Scientist: The target is an AAA family ATPase from an uncultured Rikenella species, possibly just one domain of it. Where does our nanobody sit?

Colleague: Along an exposed strand edge, the neighbouring helices and the N-terminal loop. The structures and binding outcomes are all predictions, with no affinity measurements behind them.

Scientist: Here are the sequences, numbered consecutively rather than by an antibody scheme.

Target: MIHRTLEDKLRQLATKYPFVTITGPRQSGKSTLAEMTFPDYHRVSLEDLDNRAFAAEDPRGFIATYPARTIIDEVQRVPSLLSYLQTHADRERQTGMYILTGSQNTELMEAVDQS

Starting nanobody: QVQLQESGGGLVQAGGSLRLSCAASGSYVDYFDTDWDRQAPGKQRELVATIKRNGGIKYADSVKGRFTISRDNAKNTVYLQMNSLKPEDTAVYYCNALDRRSPRKPTIYWGQGTQVTVSS

Predicted starting complex, target first:
Amino acid sequence: MIHRTLEDKLRQLATKYPFVTITGPRQSGKSTLAEMTFPDYHRVSLEDLDNRAFAAEDPRGFIATYPARTIIDEVQRVPSLLSYLQTHADRERQTGMYILTGSQNTELMEAVDQS
Amino acid sequence: QVQLQESGGGLVQAGGSLRLSCAASGSYVDYFDTDWDRQAPGKQRELVATIKRNGGIKYADSVKGRFTISRDNAKNTVYLQMNSLKPEDTAVYYCNALDRRSPRKPTIYWGQGTQVTVSS
Repeated sequence: MIHRTLEDKLRQLATKYPFVTITGPRQSGKSTLAEMTFPDYHRVSLEDLDNRAFAAEDPRGFIATYPARTIIDEVQRVPSLLSYLQTHADRERQTGMYILTGSQNTELMEAVDQS
Repeated sequence: QVQLQESGGGLVQAGGSLRLSCAASGSYVDYFDTDWDRQAPGKQRELVATIKRNGGIKYADSVKGRFTISRDNAKNTVYLQMNSLKPEDTAVYYCNALDRRSPRKPTIYWGQGTQVTVSS
């Protein structure tokens, strides 16, 4: 029974929910924590303009590229992607499909909650 | 938007006390499970204390008997009272809060951190 970490909390949530979202200030270590907790997950950042354009212009293709077990950083950069992710997750009915990180953003949280 | 702001850190001599605050805005602290974590330079982040929505409390073995977590709903703040501080308690302390009100999309809110330095 070693010290329980936030990594353990993330792993437990990922066994119960299709998405786990981490929001907080920039440079708070969110992406690093996600990568350390899920080292076998694909990693894609929407800070990268090519990834952002791909997700925004062809969300179905983006999901085909990253159908599960993927960390998506700065997901608030493409809010429309969330609806596509939700539909995909509802069809697949799996847990731990995506770890989503982002800056605190009321509009993002509302979009995520409403989907 | 939900934000957490840590405060109360500083420099203190061994044996001293500090009280950390985690003030929430944009939501209510009694909706969250709230953790205090810490990270010393070159070490992994570790759980220090938790207070669940239902009031359940848990501490890391290294701080039991010295630290007390509490929640003040009227001030919308979670506190960490740290007594009998030791140099090994030196770290950046973070609060984070788990919101499960969305049944499909649990959200962890993370604060900026507050530095605690304990000198011998």

What holds them together?

Colleague: The binder's CDR3 runs alongside the target strand, with Pro106, Ile108 and framework Trp110 making backbone hydrogen bonds to target Thr21 and Thr23. Binder Asp35 and Arg104 form salt bridges with target Lys9 and Asp90, respectively. This is our first working design, the best so far, against which a variant is judged.

Scientist: What happens with P103I and P106Q in CDR3?

Colleague: The modelled interface deteriorates sharply. Pro103 only grazes target Tyr17, whereas Pro106 rests against target Leu13 and Tyr17. The variant cannot be placed reliably, so its contacts are unknown, and neither substitution can be singled out.

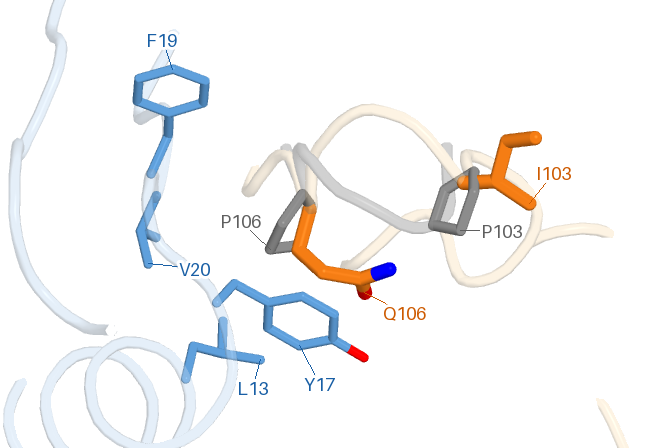
P103I and P106Q near target Leu13, Tyr17 and Phe19, with old side chains gray, new ones orange and target residues blue. These views use one predicted model apiece and draw its polar contacts as dashes; the text follows the consensus of the predictions, so the two can differ.

Scientist: And R104K with P106F?

Colleague: That is a much poorer predicted binder, with no trustworthy placement. Lysine keeps the charge that pairs with target Asp90, while phenylalanine adds considerable bulk beside target Leu13 and Tyr17. Crowding is a possible cause.

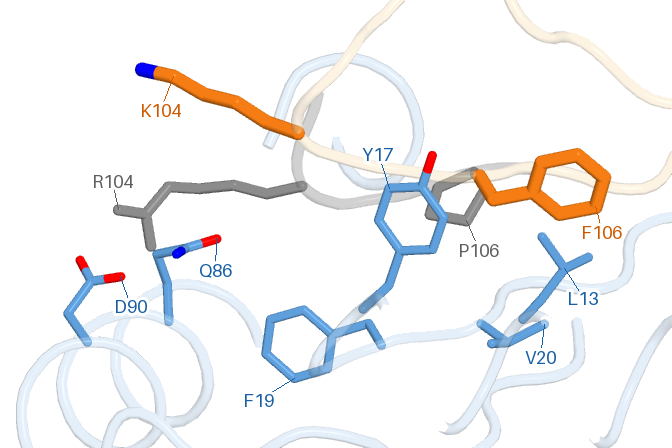
R104K and P106F with target Leu13, Tyr17 and Asp90.

Scientist: What about R104S alone?

Colleague: Predicted binding is essentially unchanged. The salt bridge to target Asp90 goes, serine merely brushes target Tyr17, Pro18 and Phe19, and binder Leu47 gains contact with target His3. The bridge seems dispensable, but without a gain the working design keeps arginine.

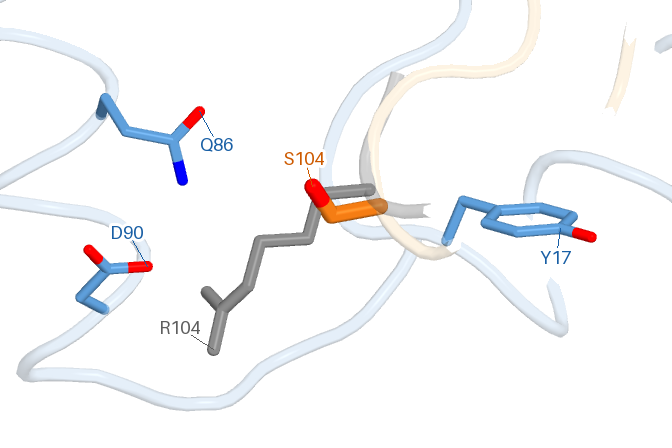
R104S with target Tyr17, Gln86 and Asp90.

Scientist: Suppose P103I is paired with P106F.

Colleague: The modelled interface deteriorates, and the binding position is uncertain. Both prolines' backbone restraint is gone, and a large ring again replaces the compact residue facing target Leu13 and Tyr17. Either could matter.

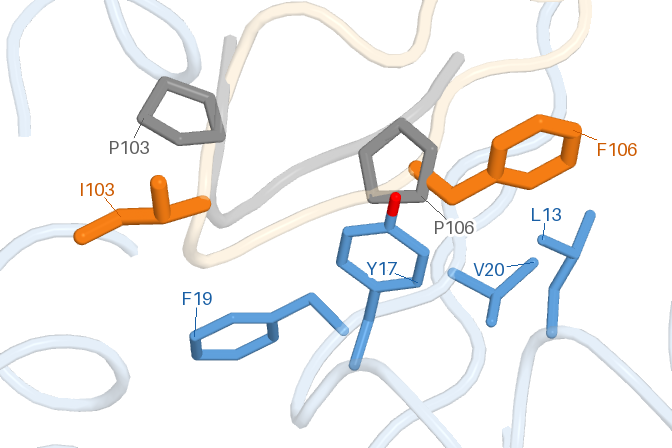
P103I and P106F beside target Leu13, Tyr17 and Phe19.

Scientist: Further along CDR3, how do I108K and Y109W fare?

Colleague: They give a far poorer predicted binder, without a dependable docking arrangement. Ile108 nestles against target Leu10, Leu13 and Ile22, while Tyr109 skims target Thr23 and Met109. A lysine might be repelled by nearby target Lys9, though the bulkier tryptophan could also be responsible.

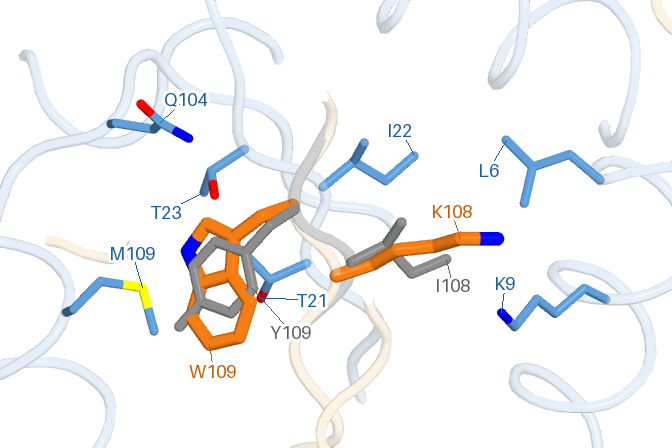
I108K and Y109W, overlaid on the working design's pose, near target Lys9, Ile22, Thr23 and Met109.

Scientist: What does N96V do, at the base of CDR3?

Colleague: The modelled interface is about as good as before. Valine contacts target Leu6 just as asparagine does, so polarity seems unimportant there. Binder Gln1 loses its packing against target Thr106. Asn96 stays.

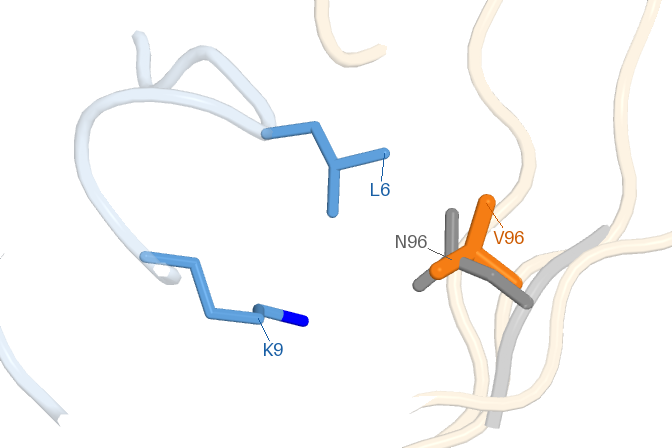
N96V with target Leu6 and Lys9.

Scientist: And D35Y in CDR1?

Colleague: The modelled interface deteriorates greatly. Tyrosine cannot replace aspartate's salt bridge to target Lys9, which may matter in this sequence context, but the complex is too uncertain to show what it does instead.

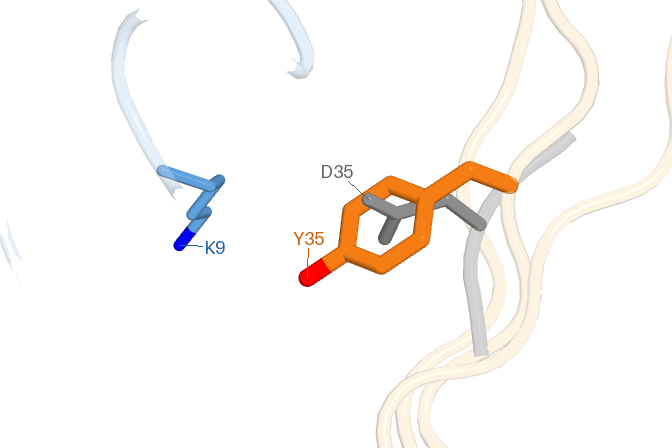
D35Y beside target Lys9.

Scientist: What about two glutamates, K105E and P106E?

Colleague: The variant is a poorer predicted binder and has no reliable placement. Lys105 lies against target Phe19 and Val112, hydrogen bonding to the Val112 backbone and Ser115. Acidic groups may be costly to bury there or beside target Leu13.

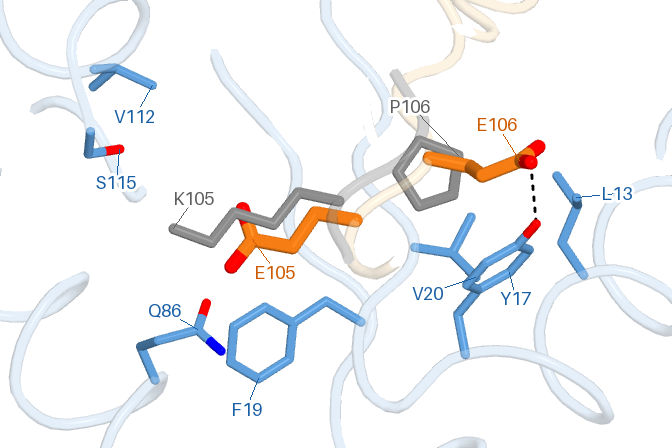
K105E and P106E with target Leu13, Phe19, Val112 and Ser115.

Scientist: How does P106A fare?

Colleague: It is a much better predicted binder and becomes the working design. Alanine retains proline's contacts with target Leu13 and Tyr17 and its backbone bond to Thr21. Both Ala106 and Arg104 now also bond to the backbone of target Phe19. Unlike proline, alanine has an amide hydrogen to donate, which probably extends the strand pairing without adding bulk. Binder Arg100 also gains contact with target Tyr17, although Leu47 lets go of target Arg4.

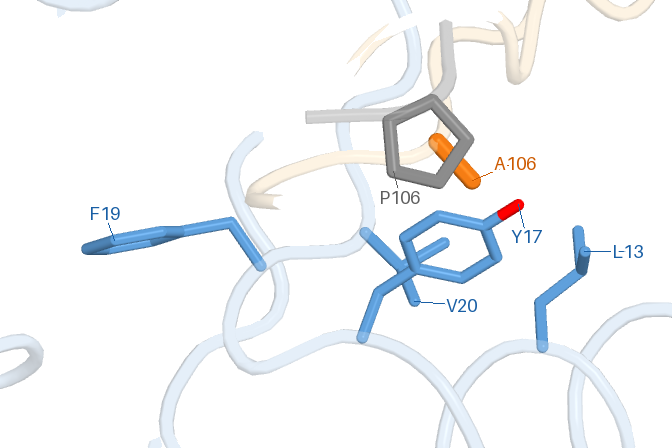
P106A with target Leu13, Tyr17, Phe19 and Val20.

Scientist: From there, what do R100P and S102P do in CDR3?

Colleague: The modelled interface deteriorates. Removing Arg100 takes a positive charge away from target Lys16, but reduces packing against target Tyr17 to a graze. Position 102 only brushes that tyrosine either way. Binder Gln1 gains hydrogen bonds to target Asn105, yet the lost packing or a stiffer loop may outweigh them.

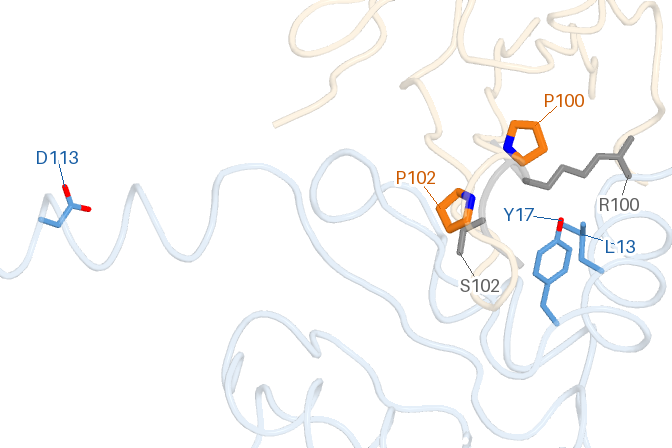
R100P and S102P near target Leu13, Tyr17 and Asp113.

Scientist: What about D35Y on this working design?

Colleague: This time predicted binding hardly changes. Tyrosine lies against target Lys9 in place of the salt bridge, while binder Leu47 and Leu98 lose contact with target Ile2 and Lys9, respectively. Perhaps the longer strand pairing makes the bridge less critical. Asp35 is retained.

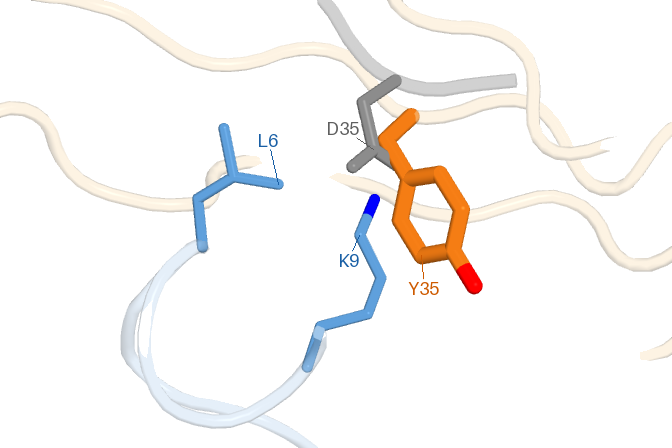
D35Y with target Leu6 and Lys9.

Scientist: And K105M with T107I?

Colleague: The modelled interface improves, and both enter the working design. Lysine by now contacts only target Phe19, whereas methionine also reaches Thr21 and Val112. Isoleucine keeps threonine's contact with target Thr21, and binder Leu47 regains target Arg4. Nonpolar side chains plausibly suit this face of the strand.

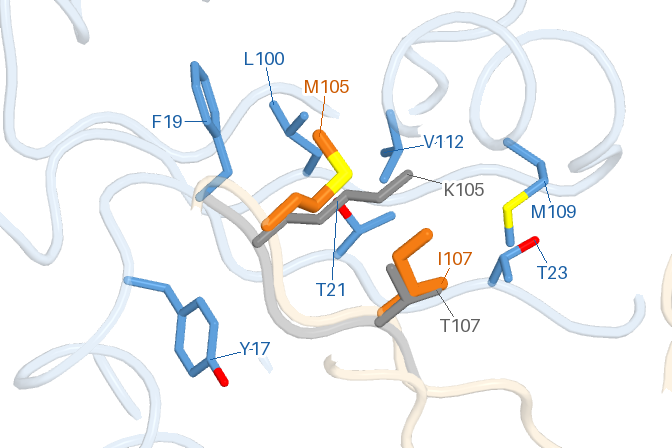
K105M and T107I with target Phe19, Thr21, Met109 and Val112.

Scientist: What comes of D35Q with M105I?

Colleague: A poorer predicted binder. Glutamine gives up the bridge to target Lys9 and scarcely reaches Leu6. Isoleucine keeps target Phe19 and Thr21 but trades Val112 for Met109. The cost could come from leaving Lys9 without this partner, from isoleucine's branched shape, or both.

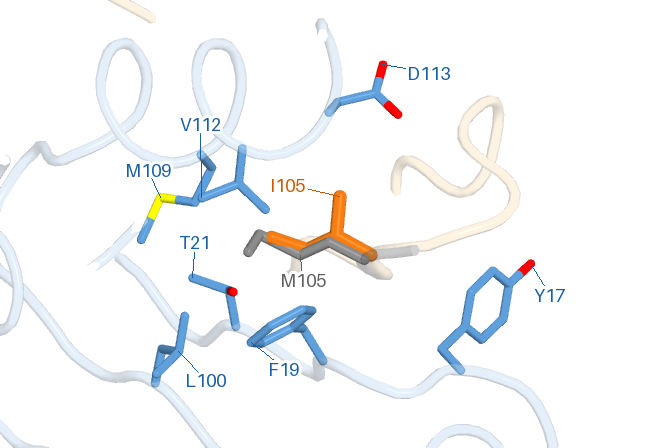
M105I with target Phe19, Thr21, Met109 and Val112.

Scientist: How about T34M in CDR1 and K58E in CDR2?

Colleague: Together they make a better predicted binder, and both are carried forward. Position 34 has no consistent target contact before or after. Lys58 grazes target Met1, whereas glutamate settles against Ile2. In the binder's framework, Gln44 gains a hydrogen bond to target Glu7, Arg45 a backbone bond to Leu6, and Leu47 contact with Thr5. The target's N-terminal segment seems better seated, though neither substitution is tested alone.

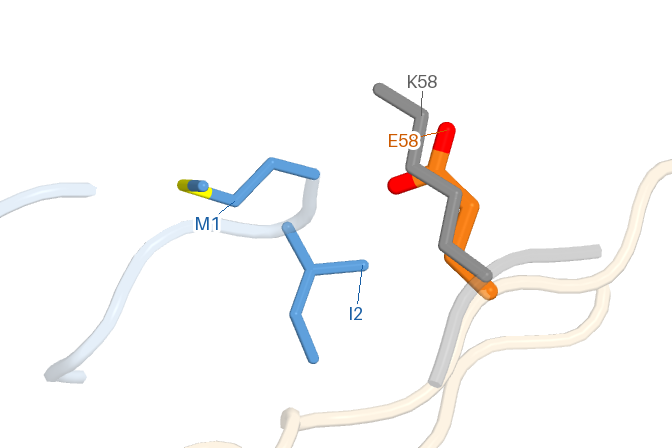
K58E with target Met1 and Ile2.

Scientist: Back in CDR3, what about R100L and S102N?

Colleague: The modelled interface holds roughly steady, so neither is adopted. Leucine leans on target Tyr17 as arginine does, suggesting that contact needs no charge. Asparagine, like serine, only skims target Tyr17 and Val112, and now Asp113 too.

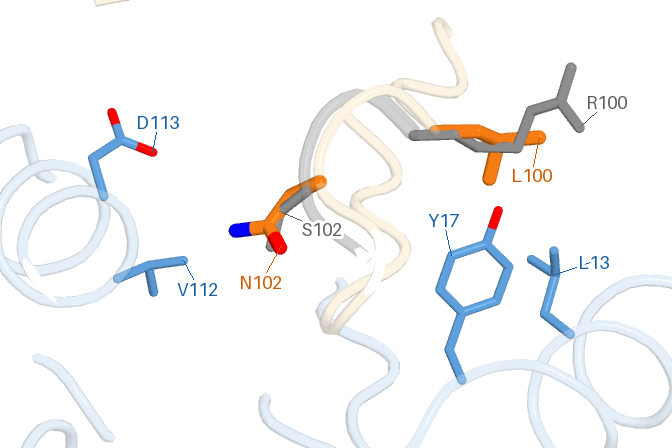
R100L and S102N near target Tyr17, Val112 and Asp113.

Scientist: And D35E with I108N?

Colleague: Predicted binding is much the same, leaving the working design as it is. Glutamate preserves the bridge to target Lys9 and adds packing against it. Asparagine loses isoleucine's contacts with target Leu10 and Leu13, but keeps the backbone pairing and adds a hydrogen bond to the Thr21 backbone. Polar gains may offset the lost packing.

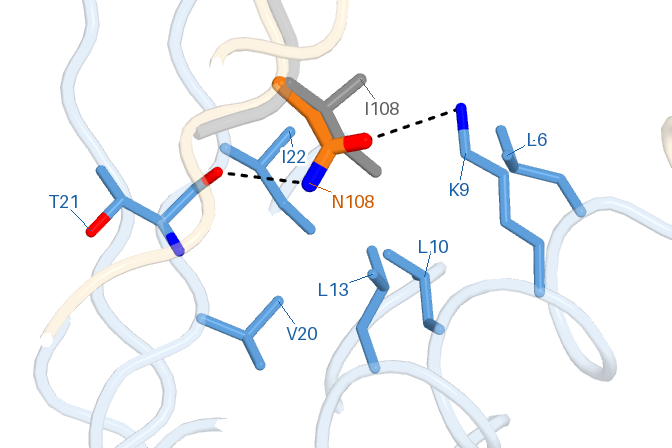
I108N with target Lys9, Leu10, Leu13 and Thr21.

Scientist: What happens with A106H and I108A?

Colleague: The modelled interface deteriorates severely, with no credible placement. Both positions pair with the target strand. Histidine may crowd target Leu13 and Tyr17, while alanine would shed packing against target Leu10 and Leu13 without offering a polar group in return.

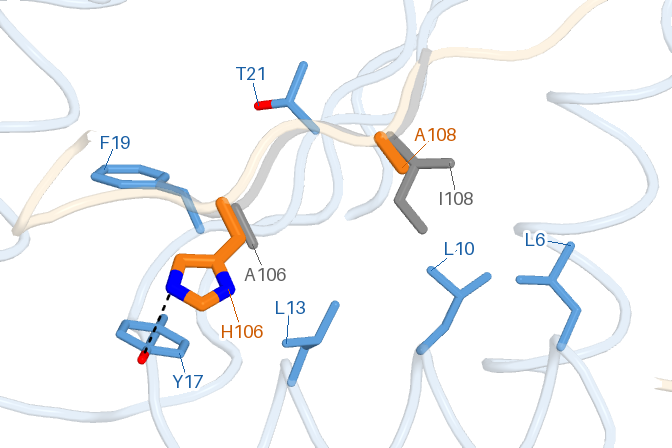
A106H and I108A with target Leu10, Leu13, Tyr17 and Thr21.

Scientist: How about S102N with the reversion I107T?

Colleague: There is no appreciable change in predicted binding, and neither is kept. Position 102 stays peripheral. Threonine holds target Thr21 but loses Met109, and binder Gln1 loses target Gln104. This hints that methionine contributes more than isoleucine to the earlier K105M and T107I gain.

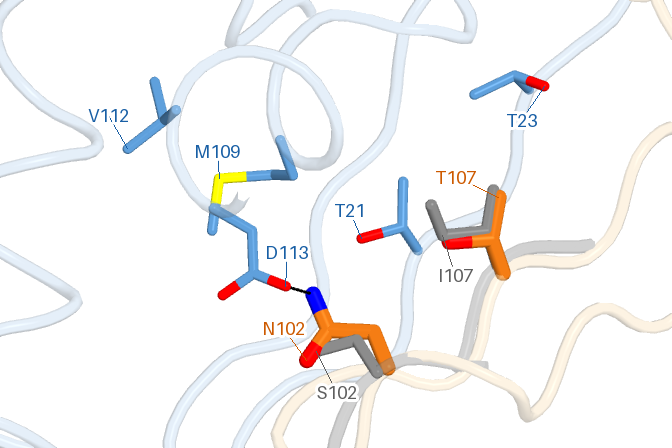
S102N and I107T near target Thr21, Met109 and Val112.

Scientist: And Y28S in CDR1 with I108D?

Colleague: That variant is a better predicted binder, and both substitutions join the working design. Binder position 28 makes no sustained contact with either side chain. Aspartate gives up packing against target Leu10 and Leu13, keeps the backbone bonds to Thr21 and Thr23, and forms a salt bridge with Lys9. That bridge is a plausible explanation, although an indirect effect of Y28S cannot be excluded.

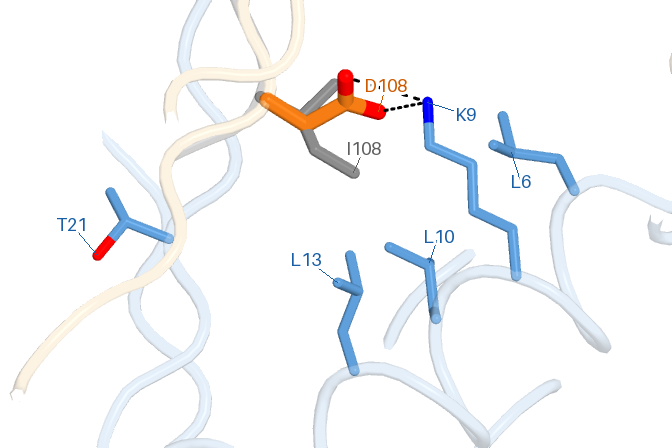
I108D with target Lys9, Leu10, Leu13 and Thr21.

Scientist: Which design is best overall?

Colleague: That one, carrying Y28S, T34M, K58E, K105M, P106A, T107I and I108D. It is a far better predicted binder than the start, with a confidently modelled interface.

Final nanobody: QVQLQESGGGLVQAGGSLRLSCAASGSSVDYFDMDWDRQAPGKQRELVATIKRNGGIEYADSVKGRFTISRDNAKNTVYLQMNSLKPEDTAVYYCNALDRRSPRMAIDYWGQGTQVTVSS

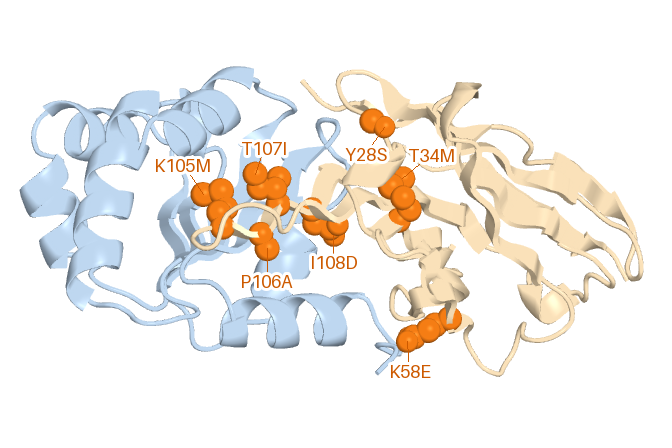
The final complex, with the target pale blue, the binder pale orange and side chains differing from the start as orange spheres.

Scientist: So what does this target want from a binder?

Colleague: The predictions favor a CDR3 that pairs its backbone with target Phe19, Thr21 and Thr23. Binder position 106 does best with a small residue that can donate a backbone hydrogen bond. Methionine at 105 covers target Phe19 and Thr21, and acidic residues at 35 and 108 complement target Lys9.

Around that core, binder Trp110 stays lodged among target Leu6, Ile22, Lys30 and Leu33, though it is never varied. Gln44, Arg45, Leu47 and Glu58 hold the target's N-terminal segment, while positions 96, 104 and 107 tolerate some change.

The predictions argue against proline at 106. They also discourage bulky residues there, lysine at 108, glutamate at 105 and prolines at 100 and 102, although those warnings all rest on paired substitutions.